# Designing a nanobody against UPF0235 protein E6J09_14225

The target is UPF0235 protein E6J09_14225, from unclassified Chloroflexota.

Target sequence: MADRLRVTIRVVPRAREDRLDGMRAGRLVVRVRAAPERGAANRAVQAAIATALGVRASEVRIEQGEASRDKVVSLPPSAAPRLDRLMK

Starting nanobody, numbered sequentially: EVQLVESGGGLVQPGGSLRLSCAASGFTFGDYVMSWVRQAPGKGLEWVATISDDGNYKDYVDSVQGRFTISRDNAKKSLYLQMNSLRAEDTAVYYCARRNLSVIISGSAYDKRGQGTLVTVSS

Backbone model:
């Protein structure tokens, strides 16, 4: 059994703050201040998810869509309870 | 084959307590995140609580926070929901659910669910 939680996200760059903004169309919306340039936005996405879900940024892995606003990320299973609260 | 069997439901008065149990078989229980979900009459499924695979992380829907406690015993392959200070709006069929760890899609957060146990909170 895979021991990581996988979630589809939609990244909104150049936002006013870094935060998770709930579910839309089956995707977790992640707002980041960073410009859409791949490296800066991706680091901001990892940090925002880590903060919201109570894990370390290094534990948030971008598995698909590294250069896309639509990404698949993986998380440790410890993130699942807080993620489920966000998805309600 | 995967089975989840809920028990412990019944009729209680407002302010009462119930403890729900879920017996799991057919899979390595300790490898899975587990949830309780409920369905009130005429409503859709509502997420209630989730517990991590090792039992160390838990979270709840706002309406049950402070009243319900999710727990698990991996050695007994069992999931529990202690429900205190029950209210009429807690009336529902309660389901034990195995969390889908794959990509989130609408309506597919769970890959297995039991048949449910009815909780009725009524004067």
């Amino acid at each position: 059994m895979a021991d990581r939680l996988r979630v589809t996200i939609r990244v909104v760059p150049r936002a006013r703050e870094d935060r998770l903004d709930g579910m839309r169309a089956g995707r977790l919306v992640v707002r980041v201040r960073a410009a859409p340039e791949r490296g800066a936005a991706n680091r901001a996405v990892q940090a925002a998810i880590a903060t919201a879900l109570g894990v370390r940024a290094s534990e948030v892995r971008i598995e698909q869509g590294e250069a896309s606003r639509d990404k698949v990320v993986s998380l440790p299973p410890s993130a699942a309870p807080r993620l489920d609260r966000l998805m309600k | 084959e995967v089975q989840l069997v809920e028990s412990g439901g019944g009729l209680v008065q407002p302010g009462g307590s119930l403890r729900l149990s879920c017996a799991a078989s057919g899979f390595t229980f300790g490898d899975y995140v587990m949830s309780w979900v409920r369905q009130a009459p005429g409503k859709g499924l509502e997420w209630v609580a989730t517990i991590s695979d090792d039992g160390n992380y838990k979270d709840y829907v706002d309406s049950v926070q402070g009243r319900f406690t999710i727990s698990r015993d991996n050695a007994k392959k069992s999931l529990y929901l202690q429900m205190n200070s029950l209210r009429a709006e807690d009336t529902a069929v309660y389901y034990c659910a195995r969390r889908n760890l794959s990509v989130i899609i609408s309506g597919s957060a769970y890959d297995k669910r039991g048949q449910g146990t009815l909780v009725t909170v009524s004067s």

Whether each change helps or hurts binding is a computed prediction, as is every structure, and none is checked by experiment.

## 1. What does Y57I + R99L + V103Q do to the starting design?

Result: Predicted affinity decreases sharply, and no reliable complex emerges. In the starting design, which remains the running best, R99 in CDR3 forms a salt bridge with target D84, and Y57 in CDR2 rests on target S78 and P81. V103 only grazes the target. Leucine cannot replace the arginine's charge, which may explain part of the loss.

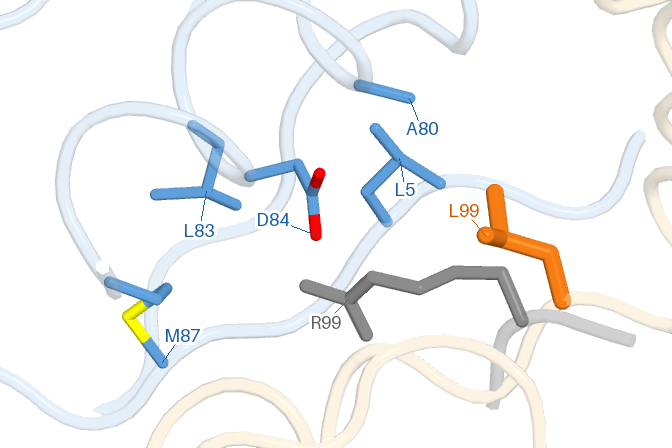
R99L near target L83, D84 and M87, with the old side chain gray, the new one orange and target residues blue. Here and below, any dashes link polar atoms that lie close in one sampled model; the text counts only contacts that most of the models share.

## 2. How does T50F + R99Y + I104T fare?

Result: This mutant ranks far lower and cannot be placed with confidence. Binder T50, in CDR2, sits against target A80 and P81 and hydrogen-bonds to target D84. Phenylalanine lacks its hydroxyl and tyrosine lacks R99's charge, so that aspartate probably loses both interactions. What becomes of I104's contact with target V7 is unknown.

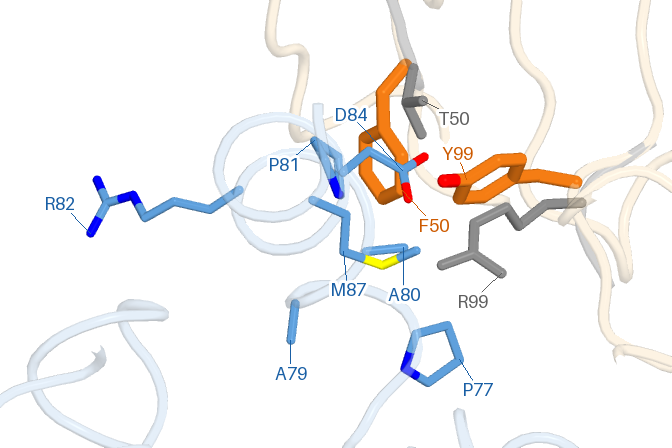
T50F + R99Y overlaid on the earlier pose, near target A80, P81 and D84.

## 3. What follows from D59W + L101D + S102W?

Result: A large predicted loss, with an uncertain binding mode. D59 in CDR2 pairs with target R85, a salt bridge tryptophan cannot make. In CDR3, L101D puts a charge where leucine meets the nonpolar target L5, while S102W adds bulk beside target R6. Any of these could contribute.

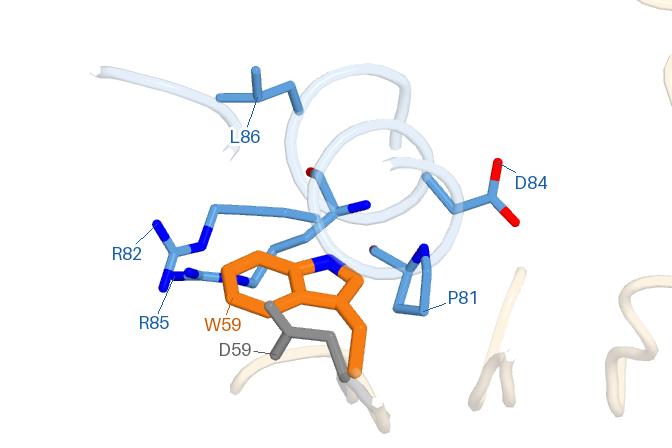
D59W overlaid on the earlier pose, near target P81, R82 and R85.

## 4. What is the effect of D31S + I105L?

Result: Predicted affinity increases, and both changes enter the running best. D31 in CDR1 only brushes target M1, and the serine has no lasting partner. Position 105 in CDR3 has none before or after, so the contacts do not explain the gain.

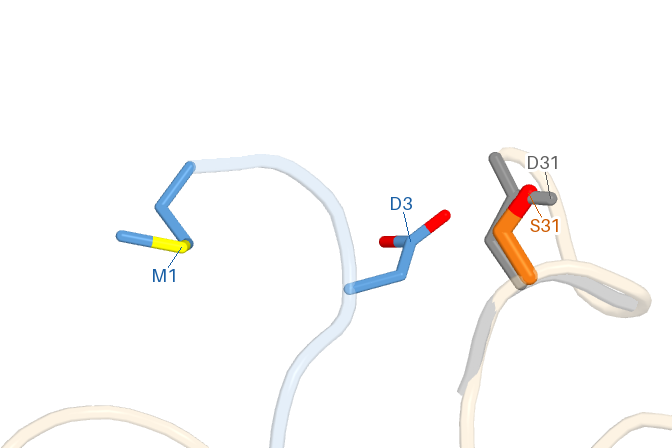
D31S near target M1 and D3.

## 5. Where does S31K + I51F + Y57F rank?

Result: It ranks lower than the running best. K31 makes no consistent contact, F51 skims target P81 as isoleucine does, and F57 stays against target S78 without the tyrosine hydroxyl. Elsewhere, target P77 exchanges its contact with binder D53 for one with binder L101. These small shifts reveal no clear cause.

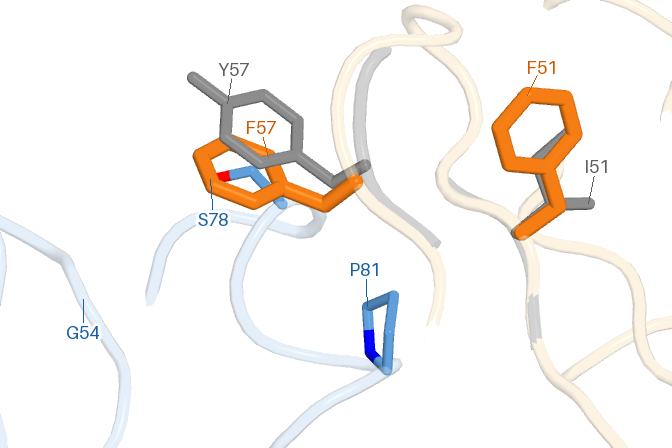
Y57F + I51F with target G54, S78 and P81.

## 6. What happens with I51Y + D53F + R99I?

Result: It is expected to be a much weaker binder, and its placement is unreliable. Isoleucine removes the charge that R99 offers target D84, making that salt bridge a suspect again. The new CDR2 rings could also crowd the helix around target P77 and P81.

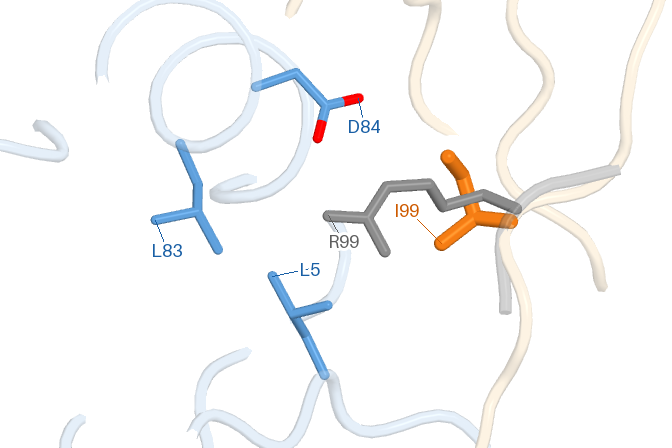
R99I superimposed on the earlier pose, with target L5, L83 and D84.

## 7. How does D53N + D59L compare?

Result: Predicted affinity decreases steeply, leaving no dependable structure. Both changes remove negative charge from CDR2. Asparagine roughly preserves the shape of D53, which lies against target P77, whereas leucine cannot pair with target R85. The latter seems the likelier cause, though neither is tested alone.

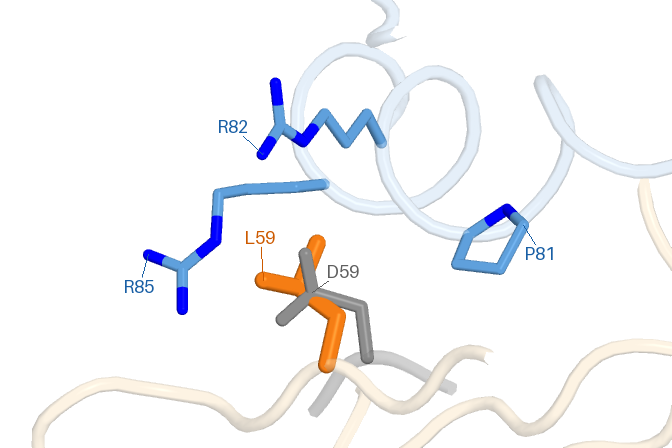
D59L beside target P81, R82 and R85.

## 8. What does Y57F + D59G + V103D do?

Result: The combination is expected to hurt. G59 gives up the salt bridge to target R85 and hardly reaches target P81. The neighbouring framework also loosens: Y60 loses a backbone hydrogen bond to target R85, and V61 leaves target K88. F57 rests on target S78 and P81 and D103 stays peripheral, so the damage appears to centre on position 59.

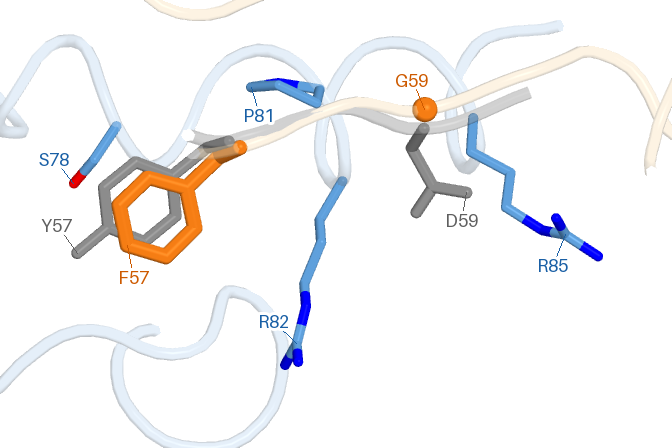
Y57F + D59G with target S78, P81 and R85.

## 9. What comes of T50R + K58A?

Result: A large predicted loss, with no trustworthy complex. K58 in CDR2 makes only glancing contact with target P81, but T50 fits against target A80, P81 and D84. Although arginine could in principle pair with that aspartate, it may be too long for the space threonine occupies.

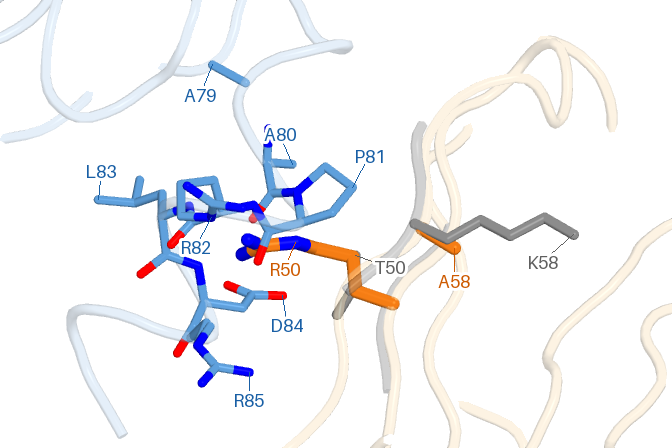
T50R + K58A overlaid on the earlier pose, near target A80, P81 and D84.

## 10. How does V33F + I51L + D59Y turn out?

Result: It ranks far lower, and its position on the target is unresolved. V33 in CDR1 lies against target P77 and A80, where phenylalanine may not fit. D59Y removes the acid facing target R85. I51L is a milder change at the edge of the interface.

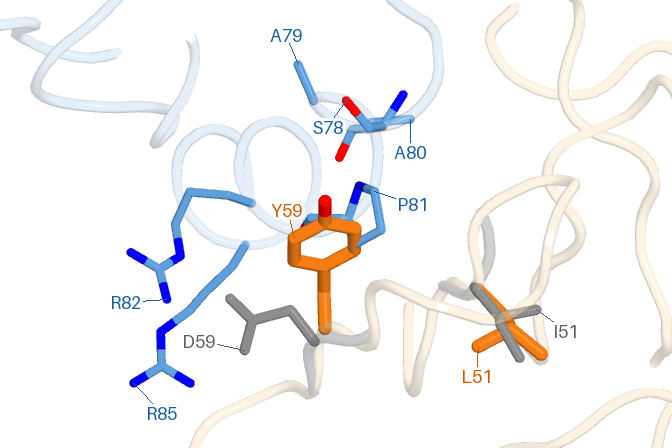
D59Y + I51L superimposed on the earlier pose, near target A80, P81 and R85.

## 11. What is predicted for I51P + S52P + D59G?

Result: These changes are expected to hurt badly, and no convincing complex forms. Mutant 8 also carries D59G but suffers less, which casts suspicion on the prolines. I51 and S52 scarcely meet the target, yet consecutive prolines restrict the backbone and could distort CDR2.

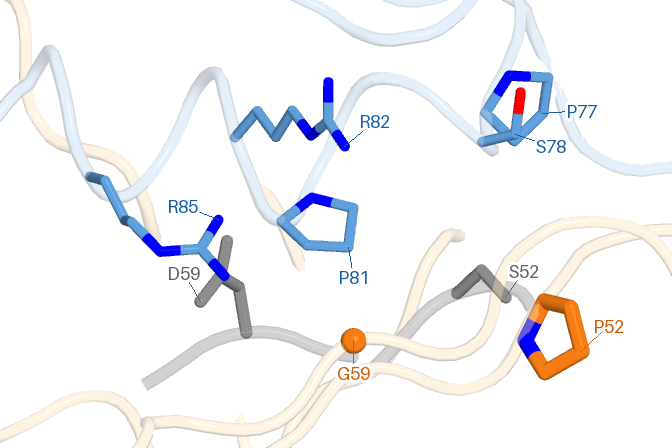
D59G + S52P with target P77, S78, P81 and R85.

## 12. Where does S102D + V103G rank?

Result: Lower than the running best. Both new CDR3 residues merely brush target R6, and D102 forms no salt bridge. Binder L101 loses its contact with target L5 and its backbone hydrogen bond with target R6. Glycine's flexibility may be loosening the loop from this strand.

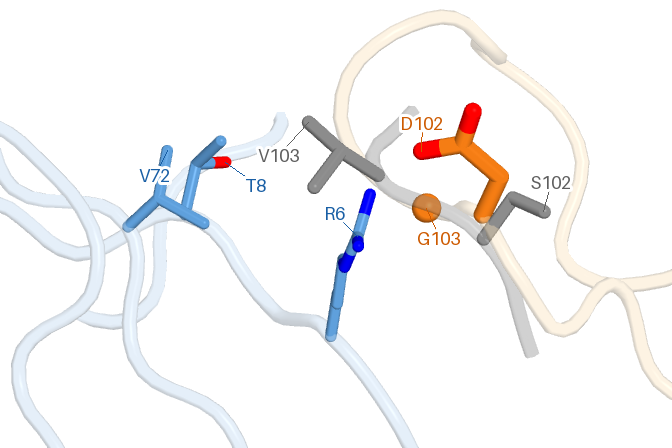
V103G + S102D beside target R6, T8 and V72.

## 13. What is the effect of D59E + N100D + S102K?

Result: Predicted affinity is about unchanged, and the running best stands. The longer E59 keeps the salt bridge to target R85 and adds one to target R82. In CDR3, D100 has no regular partner and K102 skims target D3 and R6. Gains elsewhere, including a hydrogen bond from binder Y110 to target D84, may be offset by losses such as binder Y60's bond to target R85.

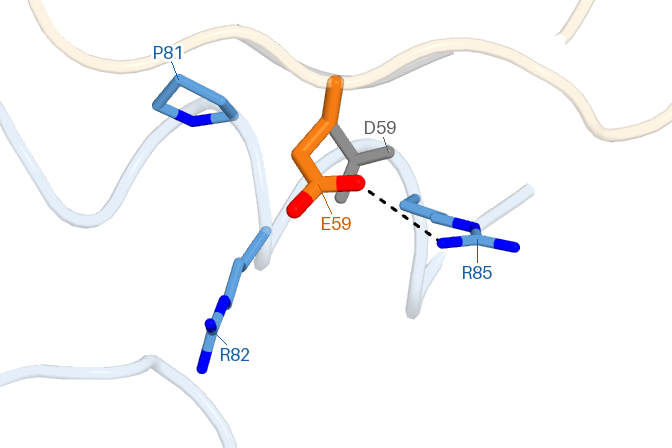
D59E with target P81, R82 and R85.

## 14. How does S31R + D53E + R99D fare?

Result: It is expected to be a far weaker binder, with no settled placement. R99D sets a negative charge opposite target D84, plausibly turning attraction into repulsion. S31 has no stable contact to lose, and D53E lengthens the side chain beside target P77, but their effects cannot be separated out.

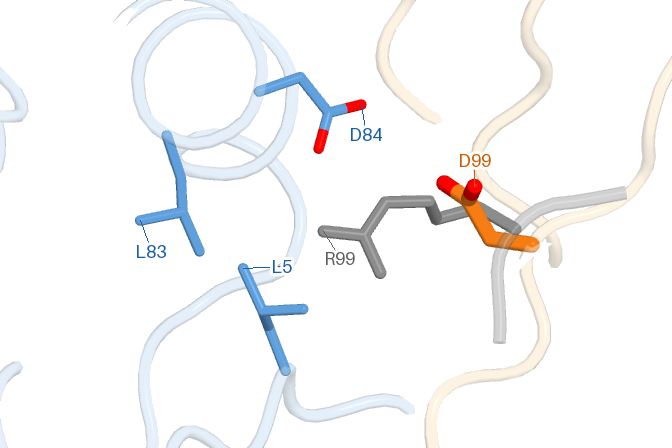
R99D overlaid on the earlier pose, near target L5, L83 and D84.

## 15. What happens with T50K + D59M?

Result: Predicted affinity decreases greatly, and the new contacts cannot be determined. Lysine replaces the compact threonine bonded to target D84, while methionine offers no charge to target R85. As in mutant 9, a long basic residue seems a poor fit at binder position 50.

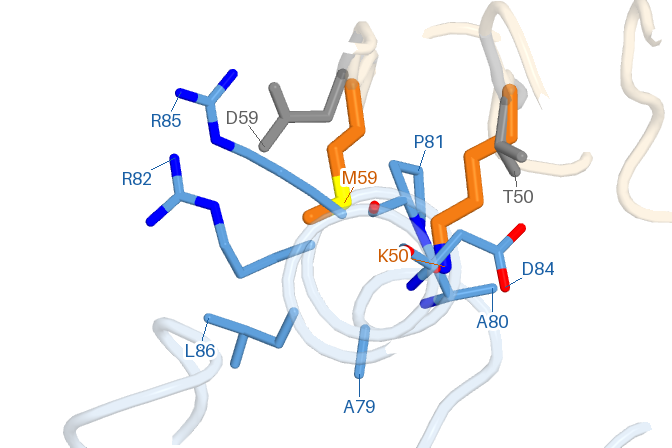
T50K + D59M superimposed on the earlier pose, near target P81, D84 and R85.

## 16. What follows from D53P + I104T + A109L?

Result: A predicted gain, and all three changes join the running best. L109 in CDR3 reaches target M87, a hydrophobic contact that alanine lacks and a plausible source of the gain. P53 keeps the contact with target P77 and may stiffen CDR2. T104, like the isoleucine before it, only grazes target T8.

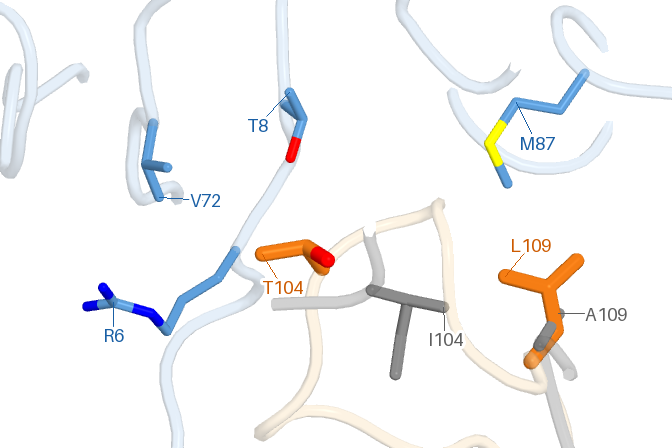
I104T + A109L with target R6, T8, V72 and M87.

## 17. How does T50M + R99Y + L105Q compare?

Result: It ranks far lower, without a credible bound structure. The hydroxyl of T50 and the charge of R99, both directed at target D84, are again removed. In the running best, L105 now nestles against target V7, M23 and M87, a nonpolar patch that probably suits glutamine less well.

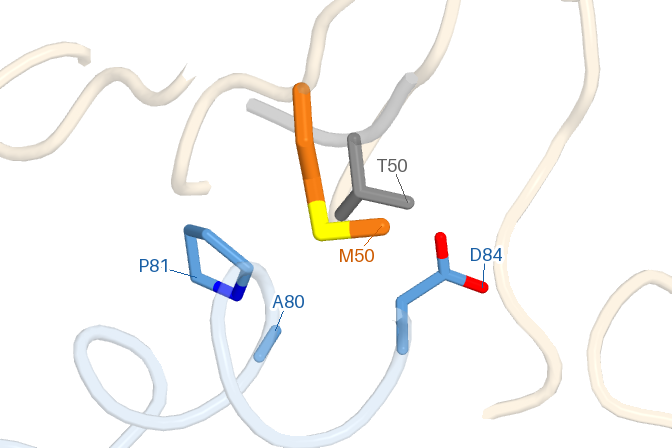
T50M beside target A80, P81 and D84.

## 18. What does Y57S + L101P + S102D do?

Result: The set is expected to help, and this mutant becomes the running best. The small S57 keeps contact with target S78 and P81 and adds a hydrogen bond to the target S78 backbone. P101 gives up target L5 but stays against target D3, and its backbone hydrogen-bonds to that of target R6. D102 forms a salt bridge with the same arginine. Elsewhere, binder P53 gains target A2 and binder T104 gains target V7.

S102D makes no such bridge in mutant 12, so its value seems to depend on the surrounding loop, perhaps steadied here by proline and the retained V103.

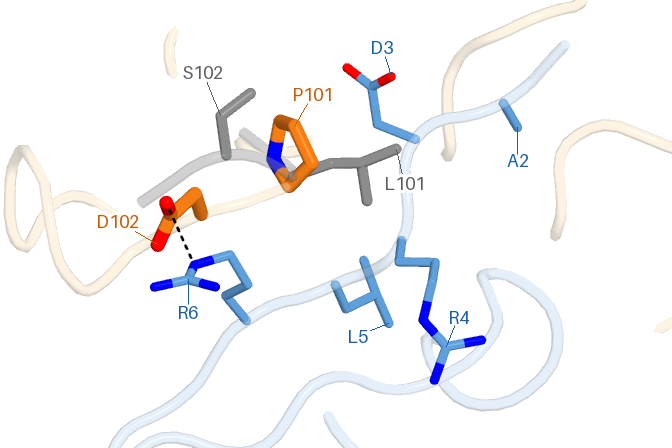
L101P + S102D with target D3, L5 and R6.

## 19. What comes of V33E + S57T + D59E?

Result: A large predicted loss, with no reliable complex. D59E is tolerated in mutant 13, so the other changes are likelier causes. V33E brings a charge against the nonpolar target A80, and threonine's extra methyl could disturb the hydrogen bond from position 57 to target S78.

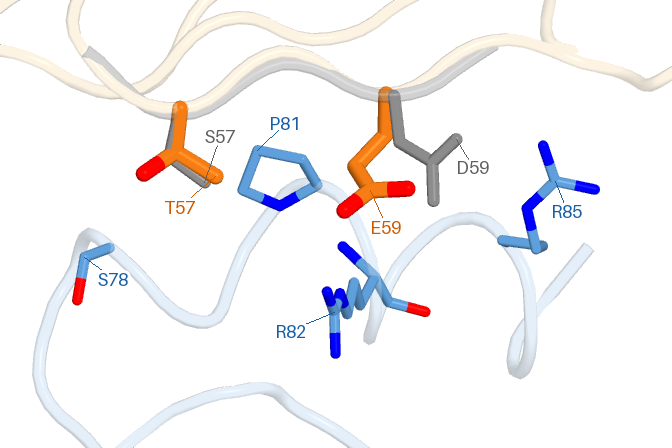
D59E + S57T overlaid on the earlier pose, near target S78, P81, R82 and R85.

## Which design ranks highest overall?

Mutant 18 is expected to be a much stronger binder than the start, and its interface is modelled with confidence. It carries D31S + D53P + Y57S + L101P + S102D + I104T + I105L + A109L.

Final sequence: EVQLVESGGGLVQPGGSLRLSCAASGFTFGSYVMSWVRQAPGKGLEWVATISPDGNSKDYVDSVQGRFTISRDNAKKSLYLQMNSLRAEDTAVYYCARRNPDVTLSGSLYDKRGQGTLVTVSS

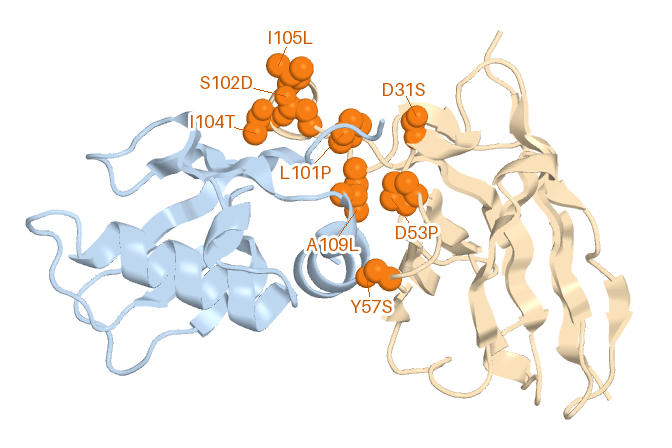
The final complex, with the target pale blue, the binder pale orange and side chains that differ from the start as orange spheres.

## What does this target want from a binder?

Every mutant combines changes, so preferences at single positions are inferences. Along the target's C-terminal helix, the predictions favor a small hydrogen-bonding residue at binder position 50 and arginine at 99, both serving target D84. They also favor an acid at 59 opposite target R85, which framework residues Y60, D62 and Q65 engage as well. Compact binder residues V33, P53 and S57 cover the stretch from target P77 to P81. Binder W47, never varied, lies against target D84, R85 and K88.

On the target strand, the predictions favor a CDR3 that holds target R6 through the backbone of P101 and the charge of D102, with V103 and T104 against target V7. A hydrophobic side chain at binder position 109 suits target M87.

They disfavor replacing binder R99, enlarging T50 or removing the acid at 59, since every mutant doing so ranks lower. More tentatively, they argue against bulk or charge at 33, consecutive prolines at 51 and 52, and glycine at 103.